Mutating a nanobody against a DsrE family protein

The target is a DsrE family protein from an unclassified Caldivirga.

Target sequence: MVKVLFLIMSGDQKMDLALRMAAASVANKRFDDLKVIFFGPSQERLLNLQGQAKEDFDMLLKSGNVDSACVNYAKGKGIDSSLLKLKLDLKPAGDRLAYYVNNGYQVLTF

Starting nanobody, numbered sequentially along the chain: QVQLVESGGGLVQAGGSLRLSCAASGSVSSGSPMGWYRQAPGKQRELVAAISSTGVTAYADSVKGRFTLSRDNAKNTVYLQMNSLKPEDTAVYYCNVNYGESYWGQGTQVTVSS

All structures and outcomes here are computed predictions, with nothing measured in a laboratory.

Introducing P33Y+A50W+G100L into the binder sharply lowers its predicted affinity. In the starting design, Pro33 rests against target Asp89, Ala50 meets target Leu84, and Gly100 grazes target Ser63 and Gly64. The variant cannot be placed reliably. Three larger side chains may crowd the interface, but their effects cannot be separated.

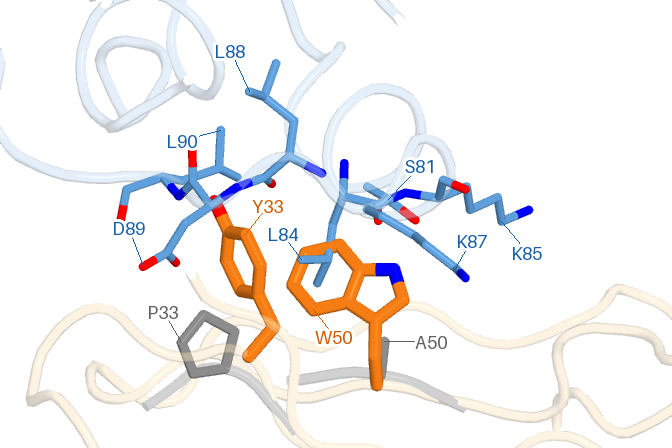
P33Y and A50W overlaid on the earlier pose, with old side chains gray, new ones orange and target residues, including Leu84 and Asp89, blue. The close-ups each come from a single predicted structure, whose polar contacts are dashed; the description keeps to bonds found in a majority of the models.

With V56I introduced into the starting design, predicted affinity falls steeply. Binder Val56, in CDR2, fits against target Asp80, Leu84 and Leu90. Isoleucine adds only one carbon, yet no convincing complex forms, suggesting little spare room.

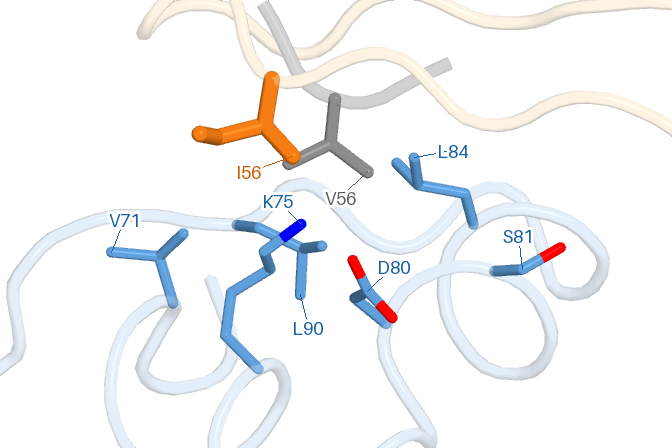
V56I among target residues including Asp80, Leu84 and Leu90.

If the binder takes on A58I, its engagement will likely be severely impaired. The methyl group of its Ala58 lies against Ser81, Leu84 and Lys85 on a target helix. Branched isoleucine is probably too bulky for so close an approach, and the binding mode becomes uncertain.

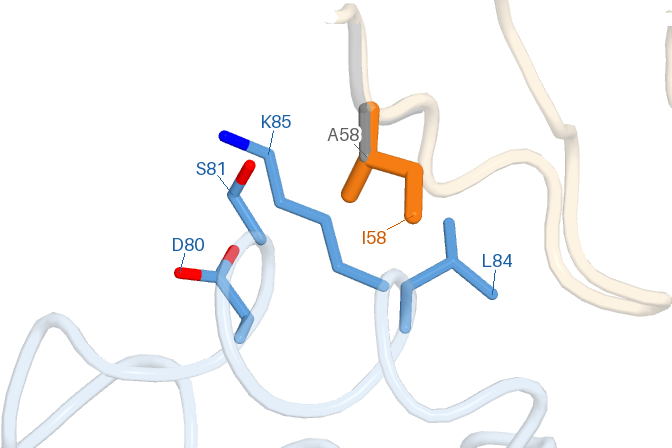
A58I overlaid on the earlier pose beside target Ser81, Leu84 and Lys85.

Predicted affinity after M34V+V56I+S102K is greatly reduced. Binder Met34 and Ser102 have no lasting target contacts to lose, but the variant finds no dependable orientation. V56I, already damaging alone, may be explanation enough.

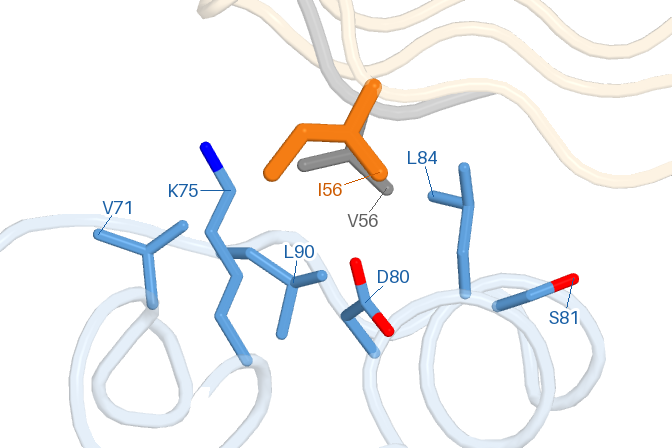
V56I overlaid on the earlier pose near target Asp80, Leu84 and Leu90.

Introducing S52A sharply lowers the binder's computed affinity. Its Ser52 lies against target Leu84, and removing the hydroxyl leaves no reliable complex. That contact does not explain the loss, since alanine should suit a leucine neighbor.

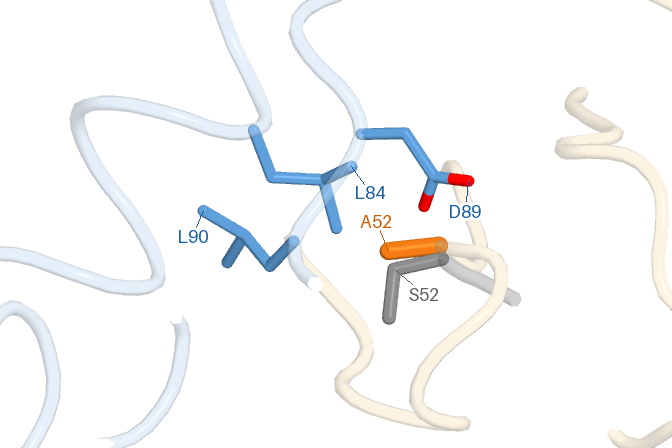
S52A overlaid on the earlier pose near target Leu84, Asp89 and Leu90.

With A58N introduced, modelled affinity falls far below that of the starting design. A polar amide replaces the methyl facing target Ser81, Leu84 and Lys85, and the binder's placement becomes doubtful. Since nonpolar isoleucine does the same, size is the likelier problem.

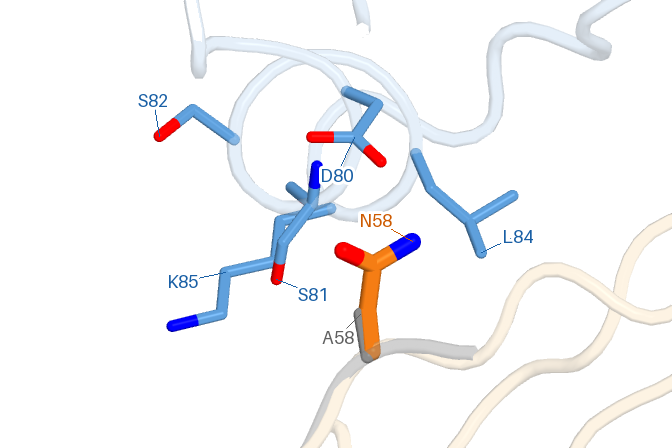
A58N overlaid on the earlier pose beside target Ser81, Leu84 and Lys85.

If the binder takes on G55D, its engagement will likely be enhanced. Neither glycine nor aspartate at this CDR2 position touches the target steadily, and binder Val56 loses contact with target Leu84, so the contacts do not explain the gain. Aspartate might steady the loop. This variant becomes the best design so far.

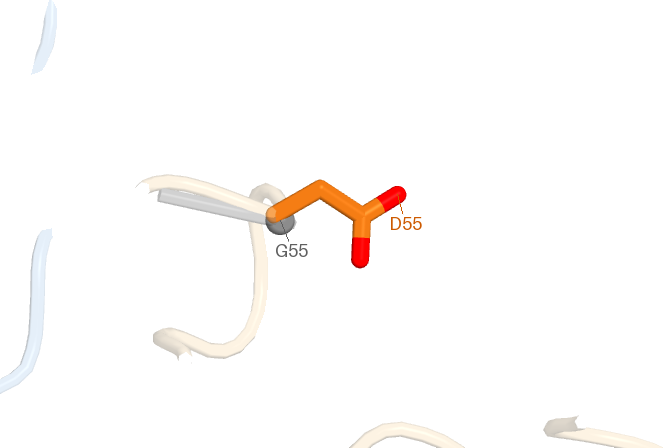
G55D, with no target residue close enough to show.

Predicted affinity after adding Y99F is improved. Binder Tyr99, in CDR3, has no stable contact, whereas Phe99 meets target Leu84, Lys87 and Asp89. Without its hydroxyl, the ring presumably settles more easily against the leucine and the lysine's hydrocarbon stem. Binder Asp61 also gains a salt bridge to target Lys85. Y99F is carried forward with G55D.

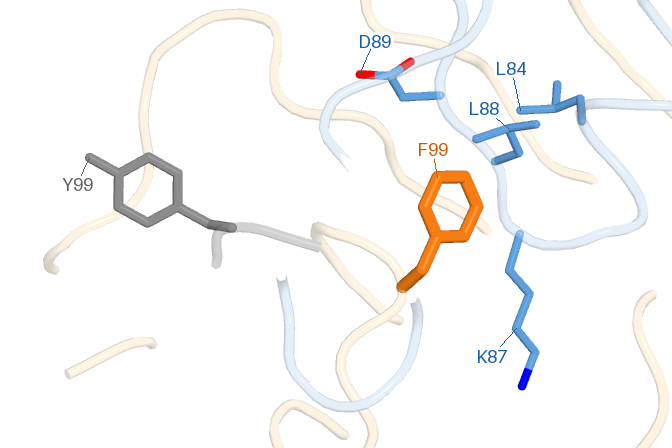
Y99F near target Leu84, Lys87 and Asp89, with the old binder overlaid on the new pose.

Introducing P33A lowers the binder's predicted affinity. Its CDR1 proline ring rests on target Asp89, which the smaller alanine only brushes. Binder Val56 regains contact with target Leu84, evidently without making up the difference, so Pro33 stays.

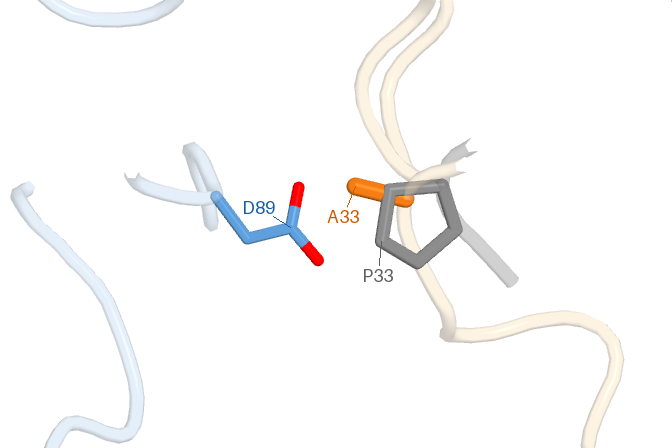
P33A beside target Asp89.

With G31D+M34V+S52A introduced, computed affinity rises. Binder positions 31 and 34 have no persistent target contact before or after, Ala52 meets target Leu84 as serine did, and Phe99 loses contact with target Asp89. These contacts offer no clear explanation, and no single mutation can take the credit. S52A was harmful alone in the starting design, so its effect appears to depend on context. All three join G55D+Y99F in the best design so far.

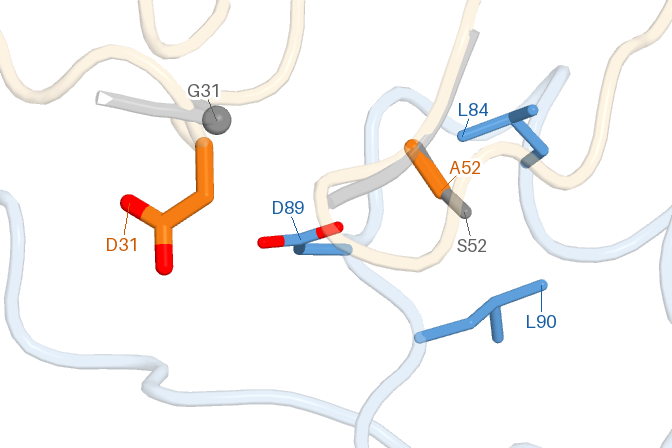
S52A and G31D, shown with target Leu84, Asp89 and Leu90.

If the binder takes on F99Q, its engagement will likely be greatly impaired. Glutamine keeps neither of the ring's contacts with target Leu84 and Lys87, and binder Glu101 loses its salt bridge to that lysine. A flexible, polar side chain seems a poor substitute on this nonpolar patch.

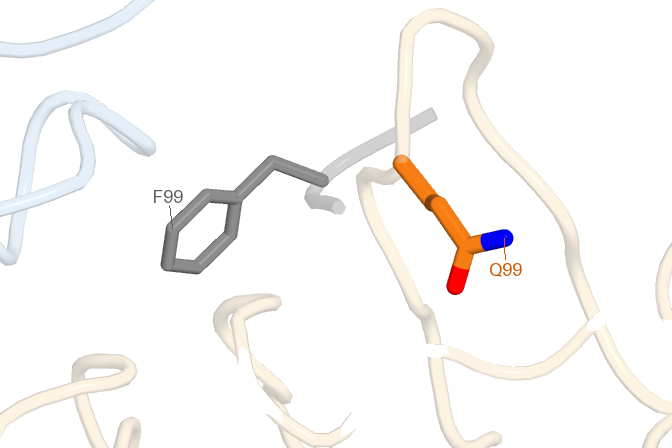
F99Q, with the old binder overlaid on the new pose and no target residue in range.

Modelled affinity after V56L is much reduced. Leucine retains valine's contacts with target Asp80 and Leu90 and also reaches target Lys75, but binder Thr54 separates from target Val71. As with isoleucine, the extra bulk may disturb the loop's fit, so an added contact need not be a gain.

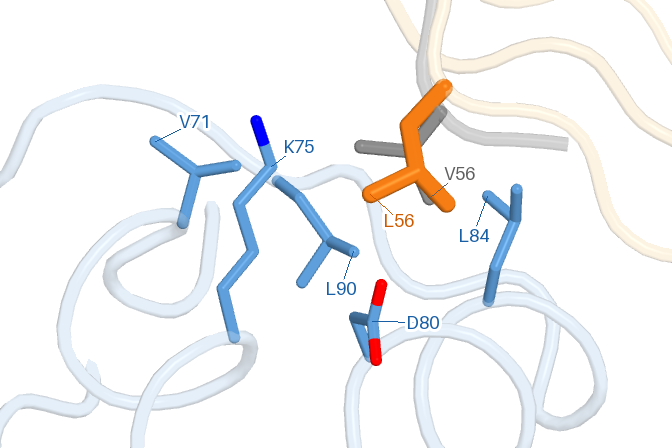
V56L among target residues including Val71, Lys75, Asp80 and Leu90.

Introducing Y59H lowers the binder's expected affinity. The backbone hydrogen bond from this position to target Lys85 survives, while the salt bridge between binder Glu101 and target Lys87 disappears. The tyrosine side chain may therefore support the interface indirectly.

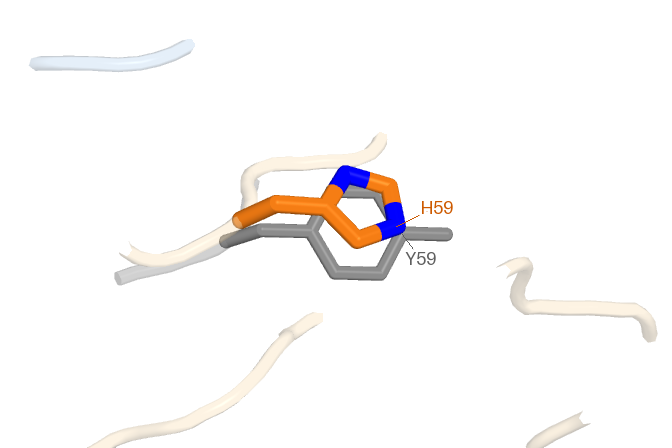
Y59H, with no target residue close enough to show.

With A58T introduced, predicted affinity drops sharply. Alanine's fit against target Ser81, Leu84 and Lys85 gives way to an uncertain binding mode. Even threonine, a modest enlargement, appears to be more than this site accepts.

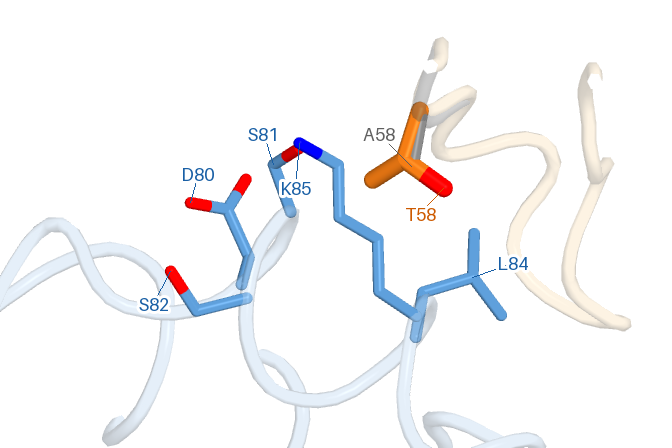
A58T overlaid on the earlier pose beside target Ser81, Leu84 and Lys85.

If the binder takes on A50Y+A58D+F99Q, its engagement will likely be severely impaired. All three original residues touch target Leu84, and no credible complex remains once they change. F99Q is harmful alone, and replacing two alanines with a large ring and a charged group may compound the damage.

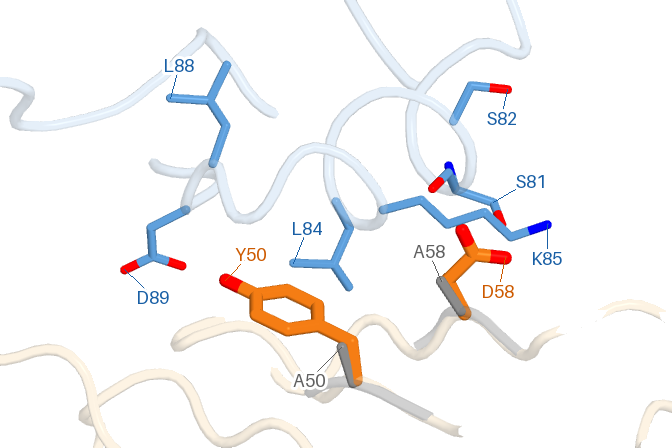
A58D and A50Y overlaid on the earlier pose near target Ser81, Leu84 and Lys85.

Computed affinity after F99G is greatly reduced. Removing the side chain ends its packing against target Leu84 and Lys87. Binder Thr54, Tyr59 and Glu101 also lose their links to target Val71, Lys85 and Lys87, respectively, suggesting that the ring helps seat the whole nanobody.

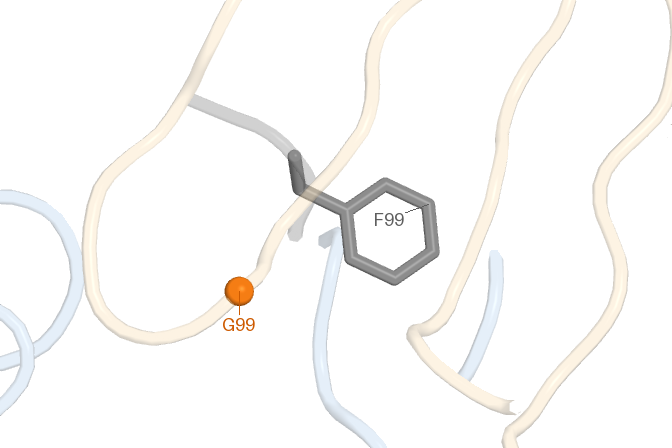
F99G, with the old binder overlaid on the new pose and no target residue in range.

Introducing V56L+T57S+F99W sharply lowers predicted affinity. Binder Trp99 keeps the contacts with target Leu84 and Lys87 and adds Leu88 and Asp89. In CDR2, however, Leu56 leaves target Asp80 and Leu90 and only grazes Val71, while Ser57 loses threonine's faint touch on target Ser81 and Leu84. Binder Thr54 and Glu101 part from target Val71 and Lys87. Because V56L is damaging alone, tryptophan's own effect remains unknown.

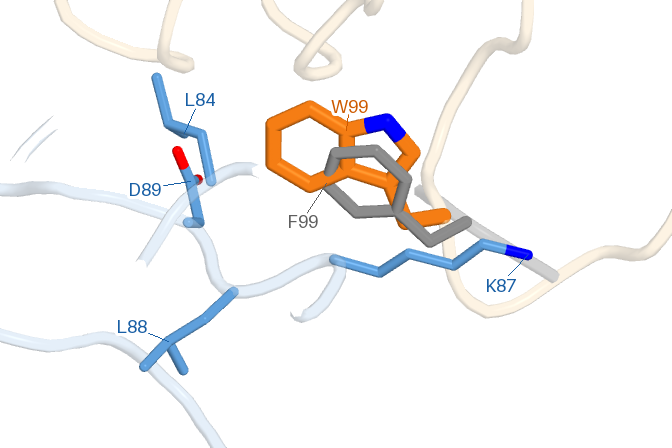
F99W beside target Leu84, Lys87, Leu88 and Asp89.

With I51L introduced, modelled affinity falls steeply. Binder Ile51 only skims target Leu84, while Leu51 holds no steady contact and the nanobody shifts on the target. The two side chains are isomers, so the position of the branch may matter for supporting CDR2.

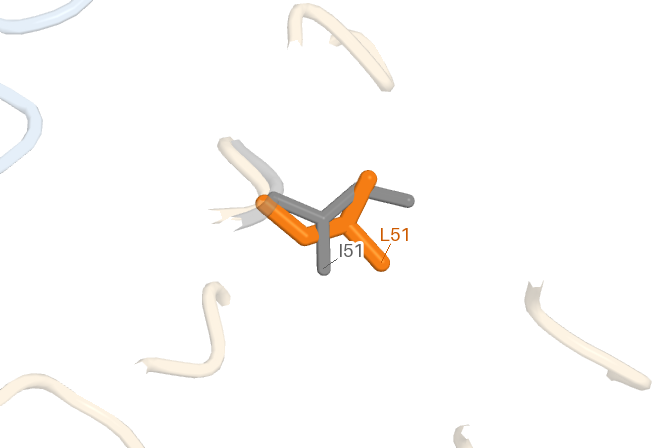
I51L, with the old binder overlaid on the new pose and no target residue in range.

The best design overall carries G31D+M34V+S52A+G55D+Y99F. It is predicted to bind far better than the starting nanobody, with a confidently modelled interface.

Final sequence: QVQLVESGGGLVQAGGSLRLSCAASGSVSSDSPVGWYRQAPGKQRELVAAIASTDVTAYADSVKGRFTLSRDNAKNTVYLQMNSLKPEDTAVYYCNVNFGESYWGQGTQVTVSS

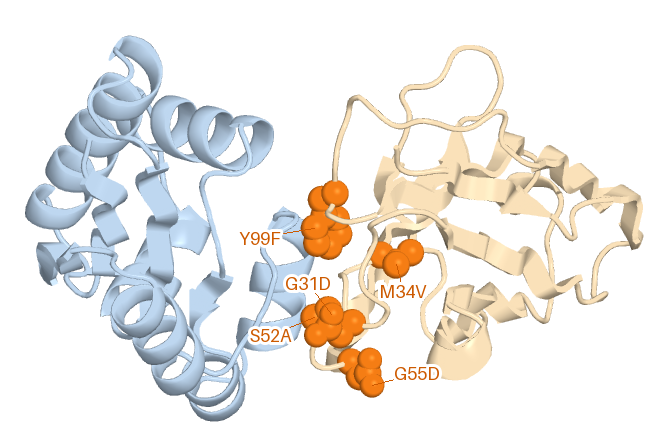
The final complex, with the target pale blue, the binder pale orange and the mutated side chains as orange spheres.

The predictions favor a binder that fits compact side chains around target Leu84 and its helix. On the binder, this means alanine at 58, valine at 56 against target Asp80 and Leu90, and probably small residues at 50 and 52, although position 50 changes only in combinations and Ala52 depends on context. Phenylalanine at 99 covers target Leu84 and Lys87, and binder Tyr37 and Glu101 hold that lysine through packing and a salt bridge. Binder Pro33 rests on target Asp89, while hydrogen bonds join binder Ser53 to that aspartate, Thr54 to the target's Leu90 backbone, and the Tyr59 backbone to target Lys85.

The predictions also favor keeping binder Ile51, Asp55 and the Tyr59 side chain, whose benefits seem indirect. They argue against enlarging binder residues 56 or 58, trimming Pro33 to alanine, and making the side chain at 99 more polar or removing it.